Interviewer: A tryptophan flanked by histidine and nearby lysines marks this site on a rhodanese-like domain-containing protein from Bacteroidota.

The target sequence is: MYWNLNKLVYLLFLSLAPITLGAQKSINKALERYNRNSAPYISTAQASTQTQALYLDARELEEYKVSHLANAEYIGYKNFNLDAFKQKYSNKTTPIIVYCSIGVRSENIATKLLKAGYTDVQNLYGGIFKWLNEDRPIYDQHGNLTEKIHPYSKHWGKLLTNGTKVYH

The starting minibinder, of 87 residues, is: MSESDILYLQLEKALEEGGENLLEKYEEFAEKAKKTKDERMQDDVHDGFMDKLIDNEKYEEALEVAKENKDSYDFPMYLGYIYKKLN

Predicted structure:
Amino acid sequence: MYWNLNKLVYLLFLSLAPITLGAQKSINKALERYNRNSAPYISTAQASTQTQALYLDARELEEYKVSHLANAEYIGYKNFNLDAFKQKYSNKTTPIIVYCSIGVRSENIATKLLKAGYTDVQNLYGGIFKWLNEDRPIYDQHGNLTEKIHPYSKHWGKLLTNGTKVYH
Amino acid sequence: MSESDILYLQLEKALEEGGENLLEKYEEFAEKAKKTKDERMQDDVHDGFMDKLIDNEKYEEALEVAKENKDSYDFPMYLGYIYKKLN
């Protein structure tokens, strides 16, 4: 029994590794293909230690309501209001981390902030998908830990290896 | 199992098989997806075939699919990449 439990844990680890690697390669490919590198990246590992950064969620509201990074502020993508943001955050040196599902939408938002004079703006590489795939915590609209994640679509949702995919 | 669920399984099989005439396969699935009234299905057909066409460097065909989906969030993303490759 003791020996069999160790073998089972080892086999489960081996069976999960190829799925996680494939999803990460697909996220990397999408970012390389579609991003213009107009904003600098920050890794999920580095971001997880940046407790004082202003986290900005550049998804749609229904995606944010399902779950988001700890204390992230919803700013939207379609409805992002740069003027309102500038009025609320007049300190242009505040460390800012912008994220979306994988990092494509948030590059556009981060670029707008950089052009507006914000000097410390980074795009979360792999977004909330990579964050969750690495078993990092996400929170619902009540501040509780959750495993629920909005996948954007079935196609893009294939990039998720963790969580429970919901649309509301 | 819903009609959309069956069509999703057929879509995944078609994308895995790949092969010739990807644009013709796209047209078939796009027409079927319109009949389902499932907007997510329509988006998934668009994005799935776009990925496959781009992976196979079929940029002229990818441009045709992108132009059929101008209302998609992903339209500017796809268009920008396709024109970069065609240029």

How do they meet?

Designer: Mainly through binder helices 3 and 5, around that tryptophan, the target's Trp156. All structures and binding effects here are computed predictions, not laboratory measurements. Each trial modifies the baseline, the best design so far, and only replacements that beat it carry forward.

Interviewer: What do Y73M and M77F do?

Designer: The binder's loop residue Tyr73 touches target Lys78 and Tyr152, while Met77, on helix 5, meets target Tyr34, Val104 and Trp156. The pair scores far below the baseline. Methionine adds target Glu60 and Tyr77, and phenylalanine trades Trp156 for Arg105. The rigid ring may fit poorly, though either replacement could be responsible.

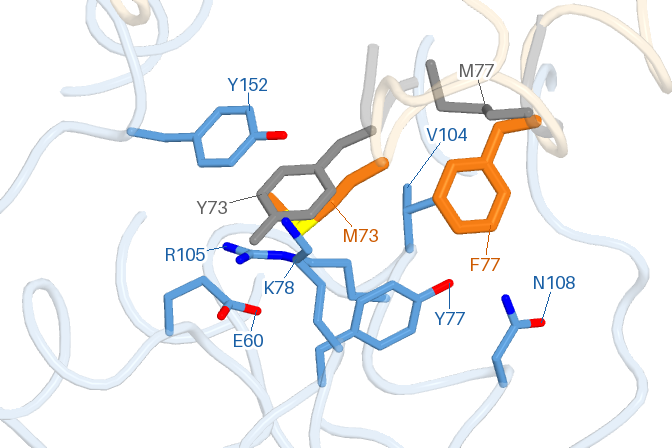
Y73M and M77F, old side chains gray and new orange, with target residues including Lys78, Val104 and Tyr152 in blue. Dashes in these pictures mark polar contacts in a single prediction; the text follows the consensus of the predictions, so the two can differ.

Interviewer: And G48Q with M77V?

Designer: Binder Gly48, on helix 3, grazes target His155, and Met77 lies on the target's Tyr34 and Val104 patch. This is predicted to impair binding severely. No reliable pose emerges, so contacts cannot explain why.

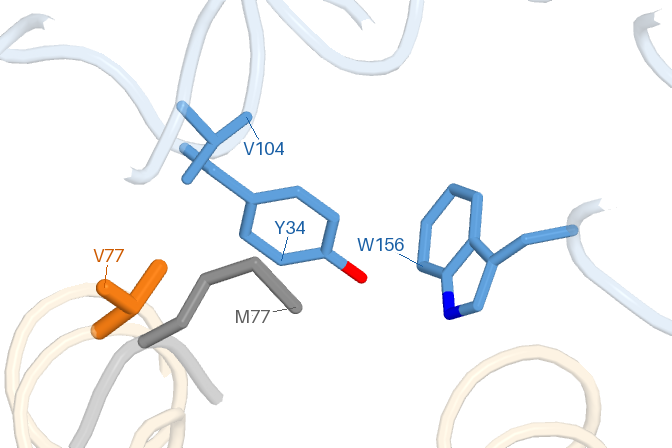
M77V with target Tyr34, Val104 and Trp156.

Interviewer: What about Y8F and R40Q?

Designer: Tyr8, on binder helix 1, rests against target Lys154, and Arg40, on helix 3, against target Tyr167. The pair is predicted to be tolerated, without displacing the baseline. Phenylalanine keeps its contact, suggesting a dispensable hydroxyl, and glutamine moves to target Ser153.

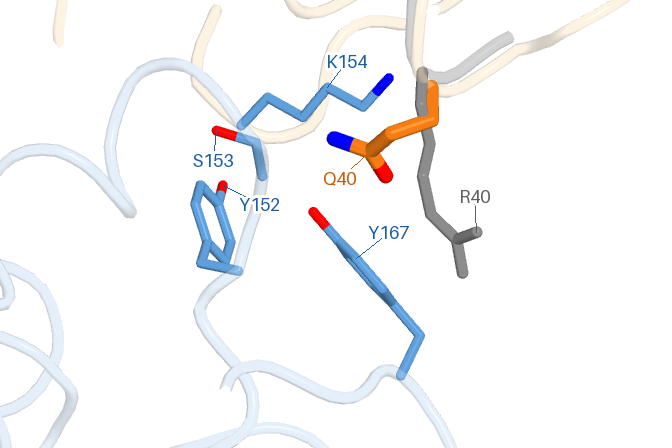
R40Q near target Ser153 and Tyr167.

Interviewer: How does D44S fare?

Designer: Asp44, on binder helix 3, hydrogen-bonds to target Ser153 and the backbone of Lys154 and His155. Serine is inferior by the score. Of those bonds it keeps only the one to Lys154, perhaps for lack of reach.

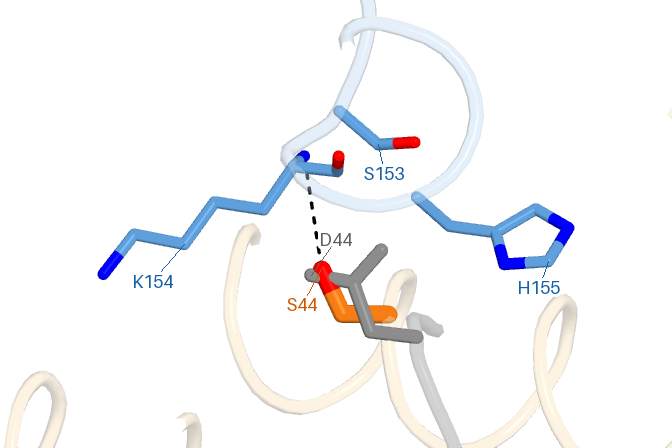
D44S beside target Ser153, Lys154 and His155.

Interviewer: Suppose D51E comes with Y73D?

Designer: Binder Asp51, on helix 3, touches target His155, and Tyr73 leans on target Lys78 and Tyr152. The pair is predicted to improve binding and becomes the baseline. The longer Glu51 forms a salt bridge with target Arg33, hydrogen-bonds to Tyr34 and reaches Trp156. Binder Asp73 pairs with target Lys78 and Arg105, which may offset repulsion from Glu60 and Glu63. This trial cannot divide the credit.

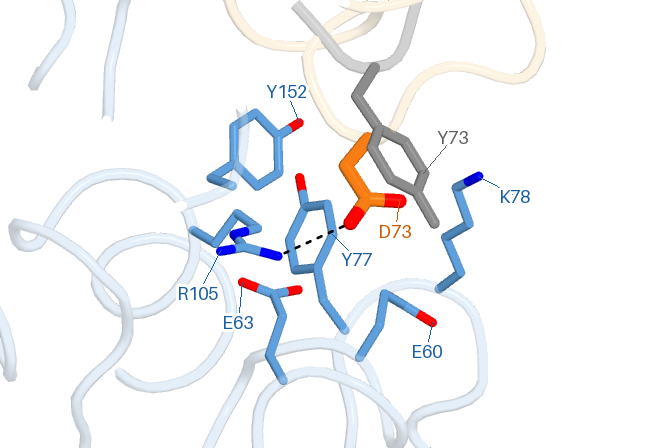
Y73D among target Glu60, Glu63, Lys78 and Arg105.

Interviewer: What happens with G48Q and I54Y?

Designer: Gly48 skims target His155, and Ile54, further along the same binder helix, sits against target Arg33 and Tyr34. The variant scores far below the baseline. Glutamine bonds to His155, but tyrosine loses Tyr34 and the binder shifts, possibly to accommodate the bulk.

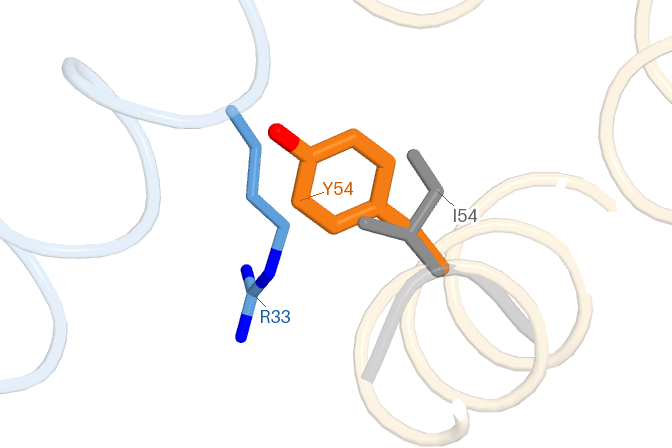
I54Y by target Arg33, with the old binder laid onto the new pose.

Interviewer: And R40I alone?

Designer: Binder Arg40 lies against target Tyr167. Isoleucine is predicted to impair binding. That contact survives, so the cause is unclear.

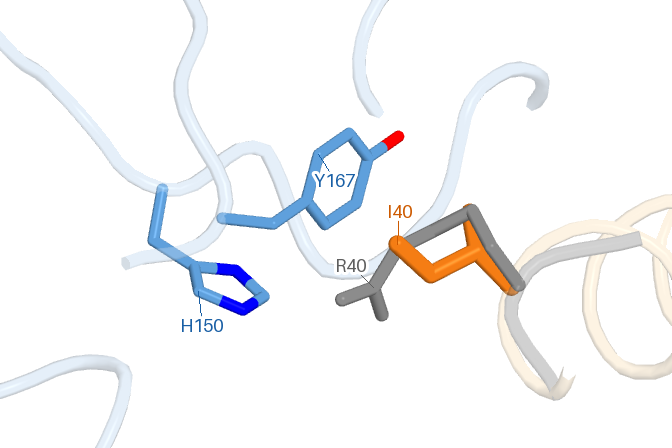
R40I with target His150 and Tyr167.

Interviewer: How about R40T with E51D?

Designer: Binder Arg40 meets target Tyr167, and Glu51 spans target Arg33, Tyr34, His155 and Trp156. By the score, the pair is far inferior. Threonine retains Tyr167, but aspartate holds only His155, so lost reach probably contributes.

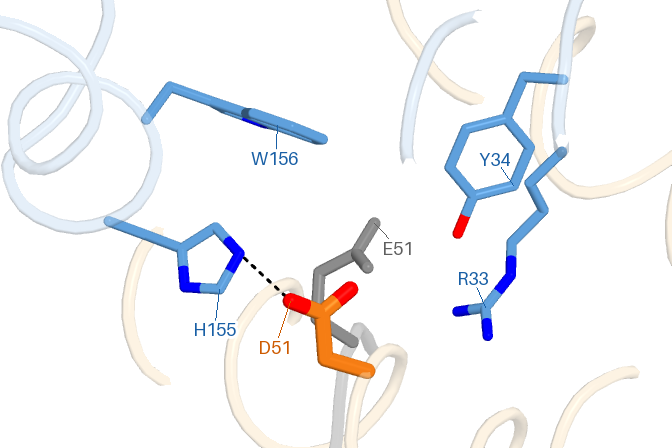
E51D among target Arg33, Tyr34, His155 and Trp156.

Interviewer: What does R40L give?

Designer: Again the arginine beside target Tyr167 goes, and the replacement is predicted to be highly damaging. Leucine keeps the contact too. Since glutamine is tolerated alongside Y8F, this position may prefer a long polar side chain.

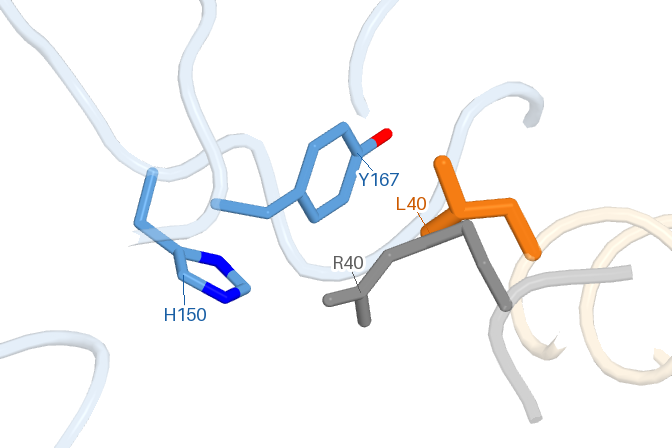
R40L near target His150 and Tyr167.

Interviewer: And M77W?

Designer: In this baseline, binder Met77 nestles against target Tyr34 and Val104. Tryptophan scores far below it. The ring adds target Arg105 and Tyr152, but binder Asp74 loses its hold on Tyr152, which suggests crowding.

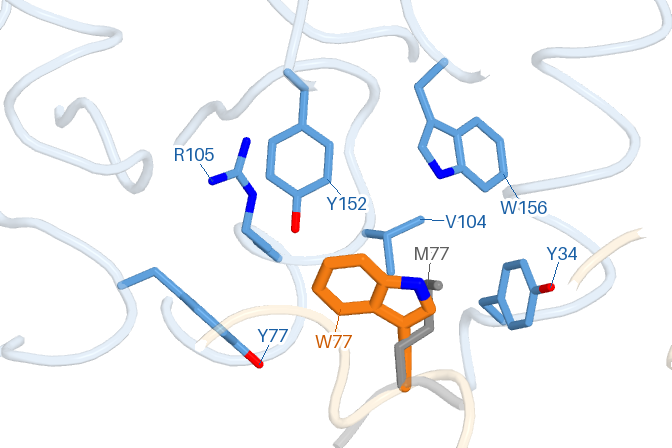
M77W amid target Tyr34, Val104, Arg105 and Tyr152.

Interviewer: What comes of D43R?

Designer: Asp43, on binder helix 3, has no lasting target contact. Arginine is predicted to be advantageous and joins the baseline. It forms a salt bridge with target Glu60, bonds to the Tyr152 backbone and lies along Tyr152 and Ser153. Length and positive charge apparently outweigh binder Asp73's lost bridge to target Lys78.

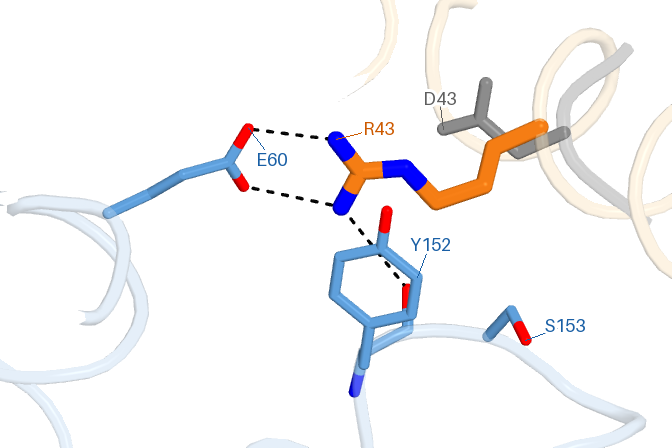
D43R with target Glu60, Tyr152 and Ser153.

Interviewer: How do D44E and D55E compare?

Designer: On binder helix 3, Asp44 bonds to the target's Lys154 backbone and Asp55 pairs with target Arg33. Lengthening both scores below the baseline. Glu44 keeps its bond, but Glu55 disengages, binder Glu51 loses its salt bridge, and Ile54 leaves target Arg33 and Tyr34. That loosening is the likely cost.

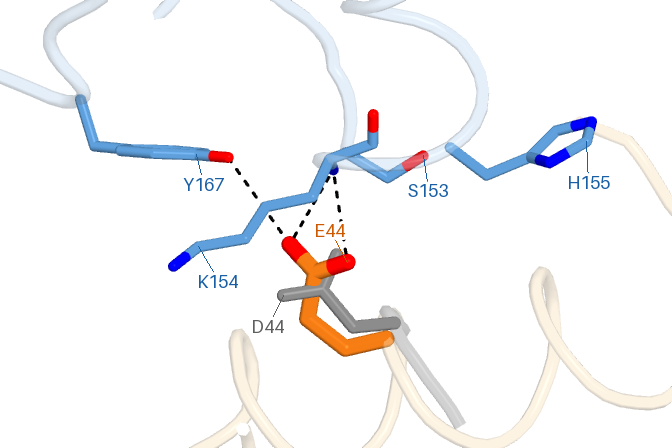
D44E beside target Ser153 and Lys154.

Interviewer: What about R40K plus M77R?

Designer: Binder Arg40 touches target Tyr167, and Met77 covers target Tyr34 and Val104. Together they are predicted to impair binding greatly. Those contacts persist, but binder Arg43 loses its bridge to target Glu60. Placing charge on a hydrophobic patch may also be costly.

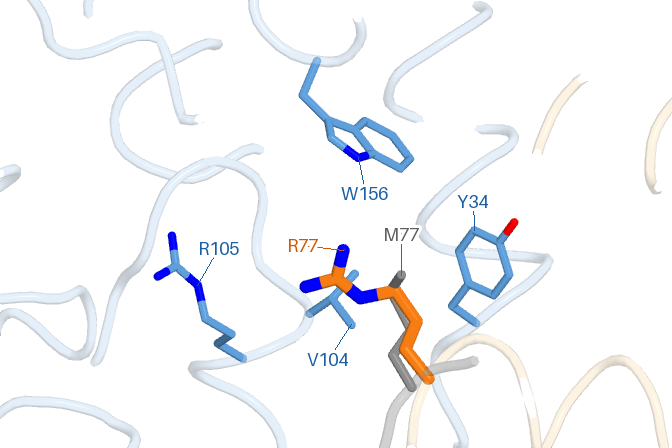
M77R near target Tyr34, Val104 and Arg105.

Interviewer: And D44L with E51D?

Designer: Binder Asp44 holds target Lys154, while Glu51 links target Arg33 and Tyr34 with His155 and Trp156. This variant is inferior by the score. Leucine touches Lys154 and His155 without hydrogen bonding, aspartate keeps only His155, and binder Arg43 loses its polar links. Any of these losses might matter.

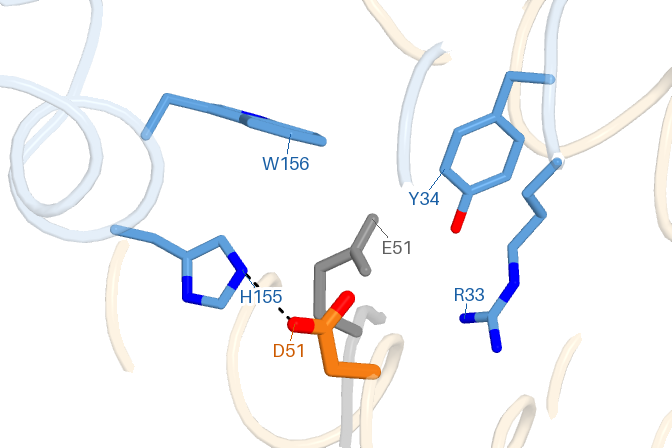
E51D with target Arg33, Tyr34 and His155.

Interviewer: What if E51D accompanies M77Y?

Designer: Binder Glu51 bridges to target Arg33 and shares target Tyr34 with Met77. The result scores far below the baseline. The new tyrosine bonds to the target's Tyr77 and Val104 backbone, but aspartate again reaches only His155. The added bonds seemingly cannot repay the shorter acid, the bulkier ring, or both.

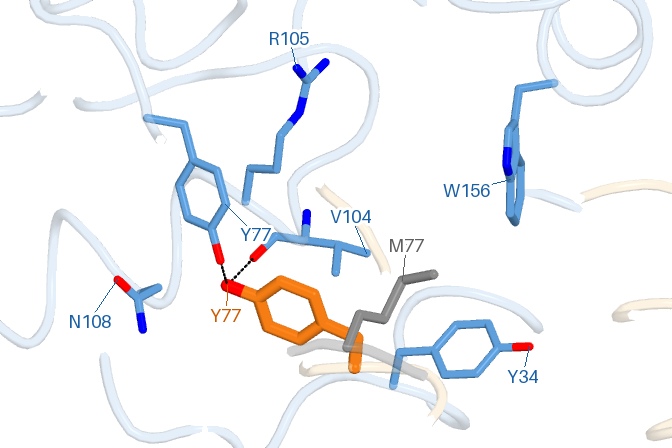
M77Y among target Tyr34, Tyr77 and Val104.

Interviewer: Where do E51Y and D55G land?

Designer: Both original binder acids pair with target Arg33. Replacing them is predicted to be severely damaging. The pose is too uncertain to read, though lost charge pairing is a plausible cause.

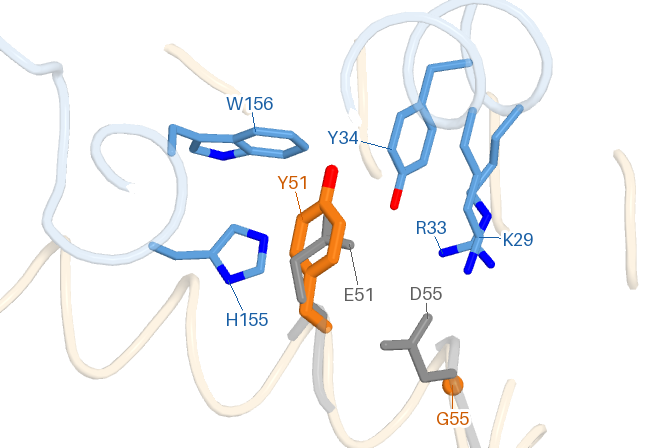
E51Y and D55G near target Lys29 and Arg33, with the variant laid onto the earlier pose.

Interviewer: And D44Y with D74Y?

Designer: Binder Asp44 bonds to the target's Lys154 backbone, and Asp74, on helix 5, to target Tyr152. The pair is superior by the score and is kept. Tyr44 rests on target Lys154 and His155 and hydrogen-bonds to Lys158, while Tyr74 covers target Val104, Tyr152 and Trp156. The rings probably bury more surface, though neither is tested alone.

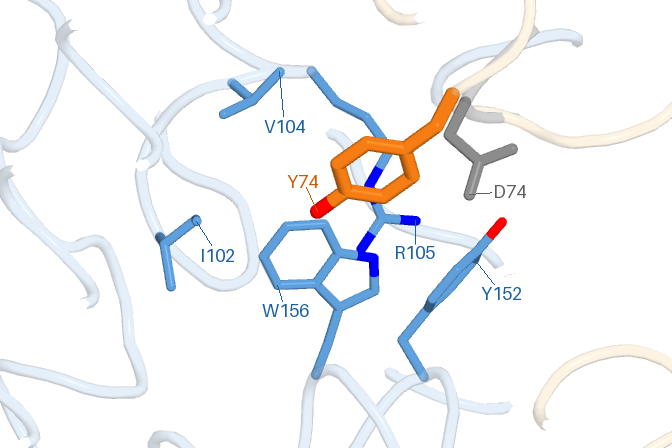
D74Y against target Val104, Tyr152 and Trp156.

Interviewer: Which design is best overall?

Designer: The one carrying D43R, D44Y, D51E, Y73D and D74Y. It scores far above the start, with a confidently predicted interface.

Its sequence is: MSESDILYLQLEKALEEGGENLLEKYEEFAEKAKKTKDERMQRYVHDGFMEKLIDNEKYEEALEVAKENKDSDYFPMYLGYIYKKLN

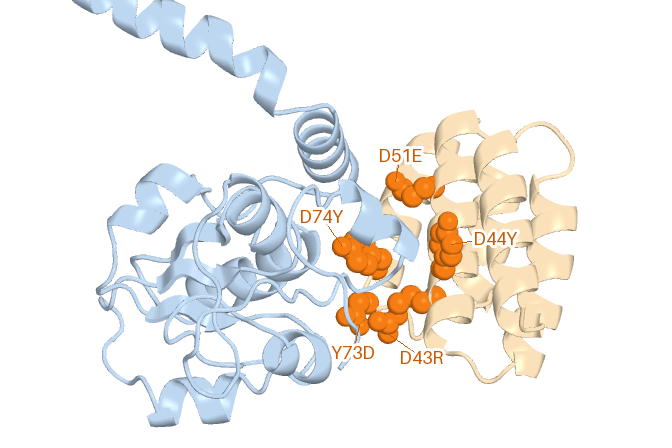
The final complex, target pale blue and binder pale orange, with changed side chains as orange spheres.

Interviewer: So what does this target want from a binder?

Designer: The predictions favor a hydrophobic center bordered by matched charges. Centrally, they favor binder Met77 and Tyr74 over target Tyr34, Val104, Tyr152 and Trp156, together with binder Tyr44 beside target Lys154 and His155. At the edges, they favor Glu51 and Asp55 facing target Arg33, Arg43 reaching target Glu60, and Asp73 meeting target Arg105.

They disfavor isoleucine or leucine at binder position 40, serine at 44 and tryptophan at 77. On the less certain evidence of paired replacements, they also discourage enlarging binder Gly48, shortening Glu51, or trading the flexible, uncharged Met77 for any other residue tried.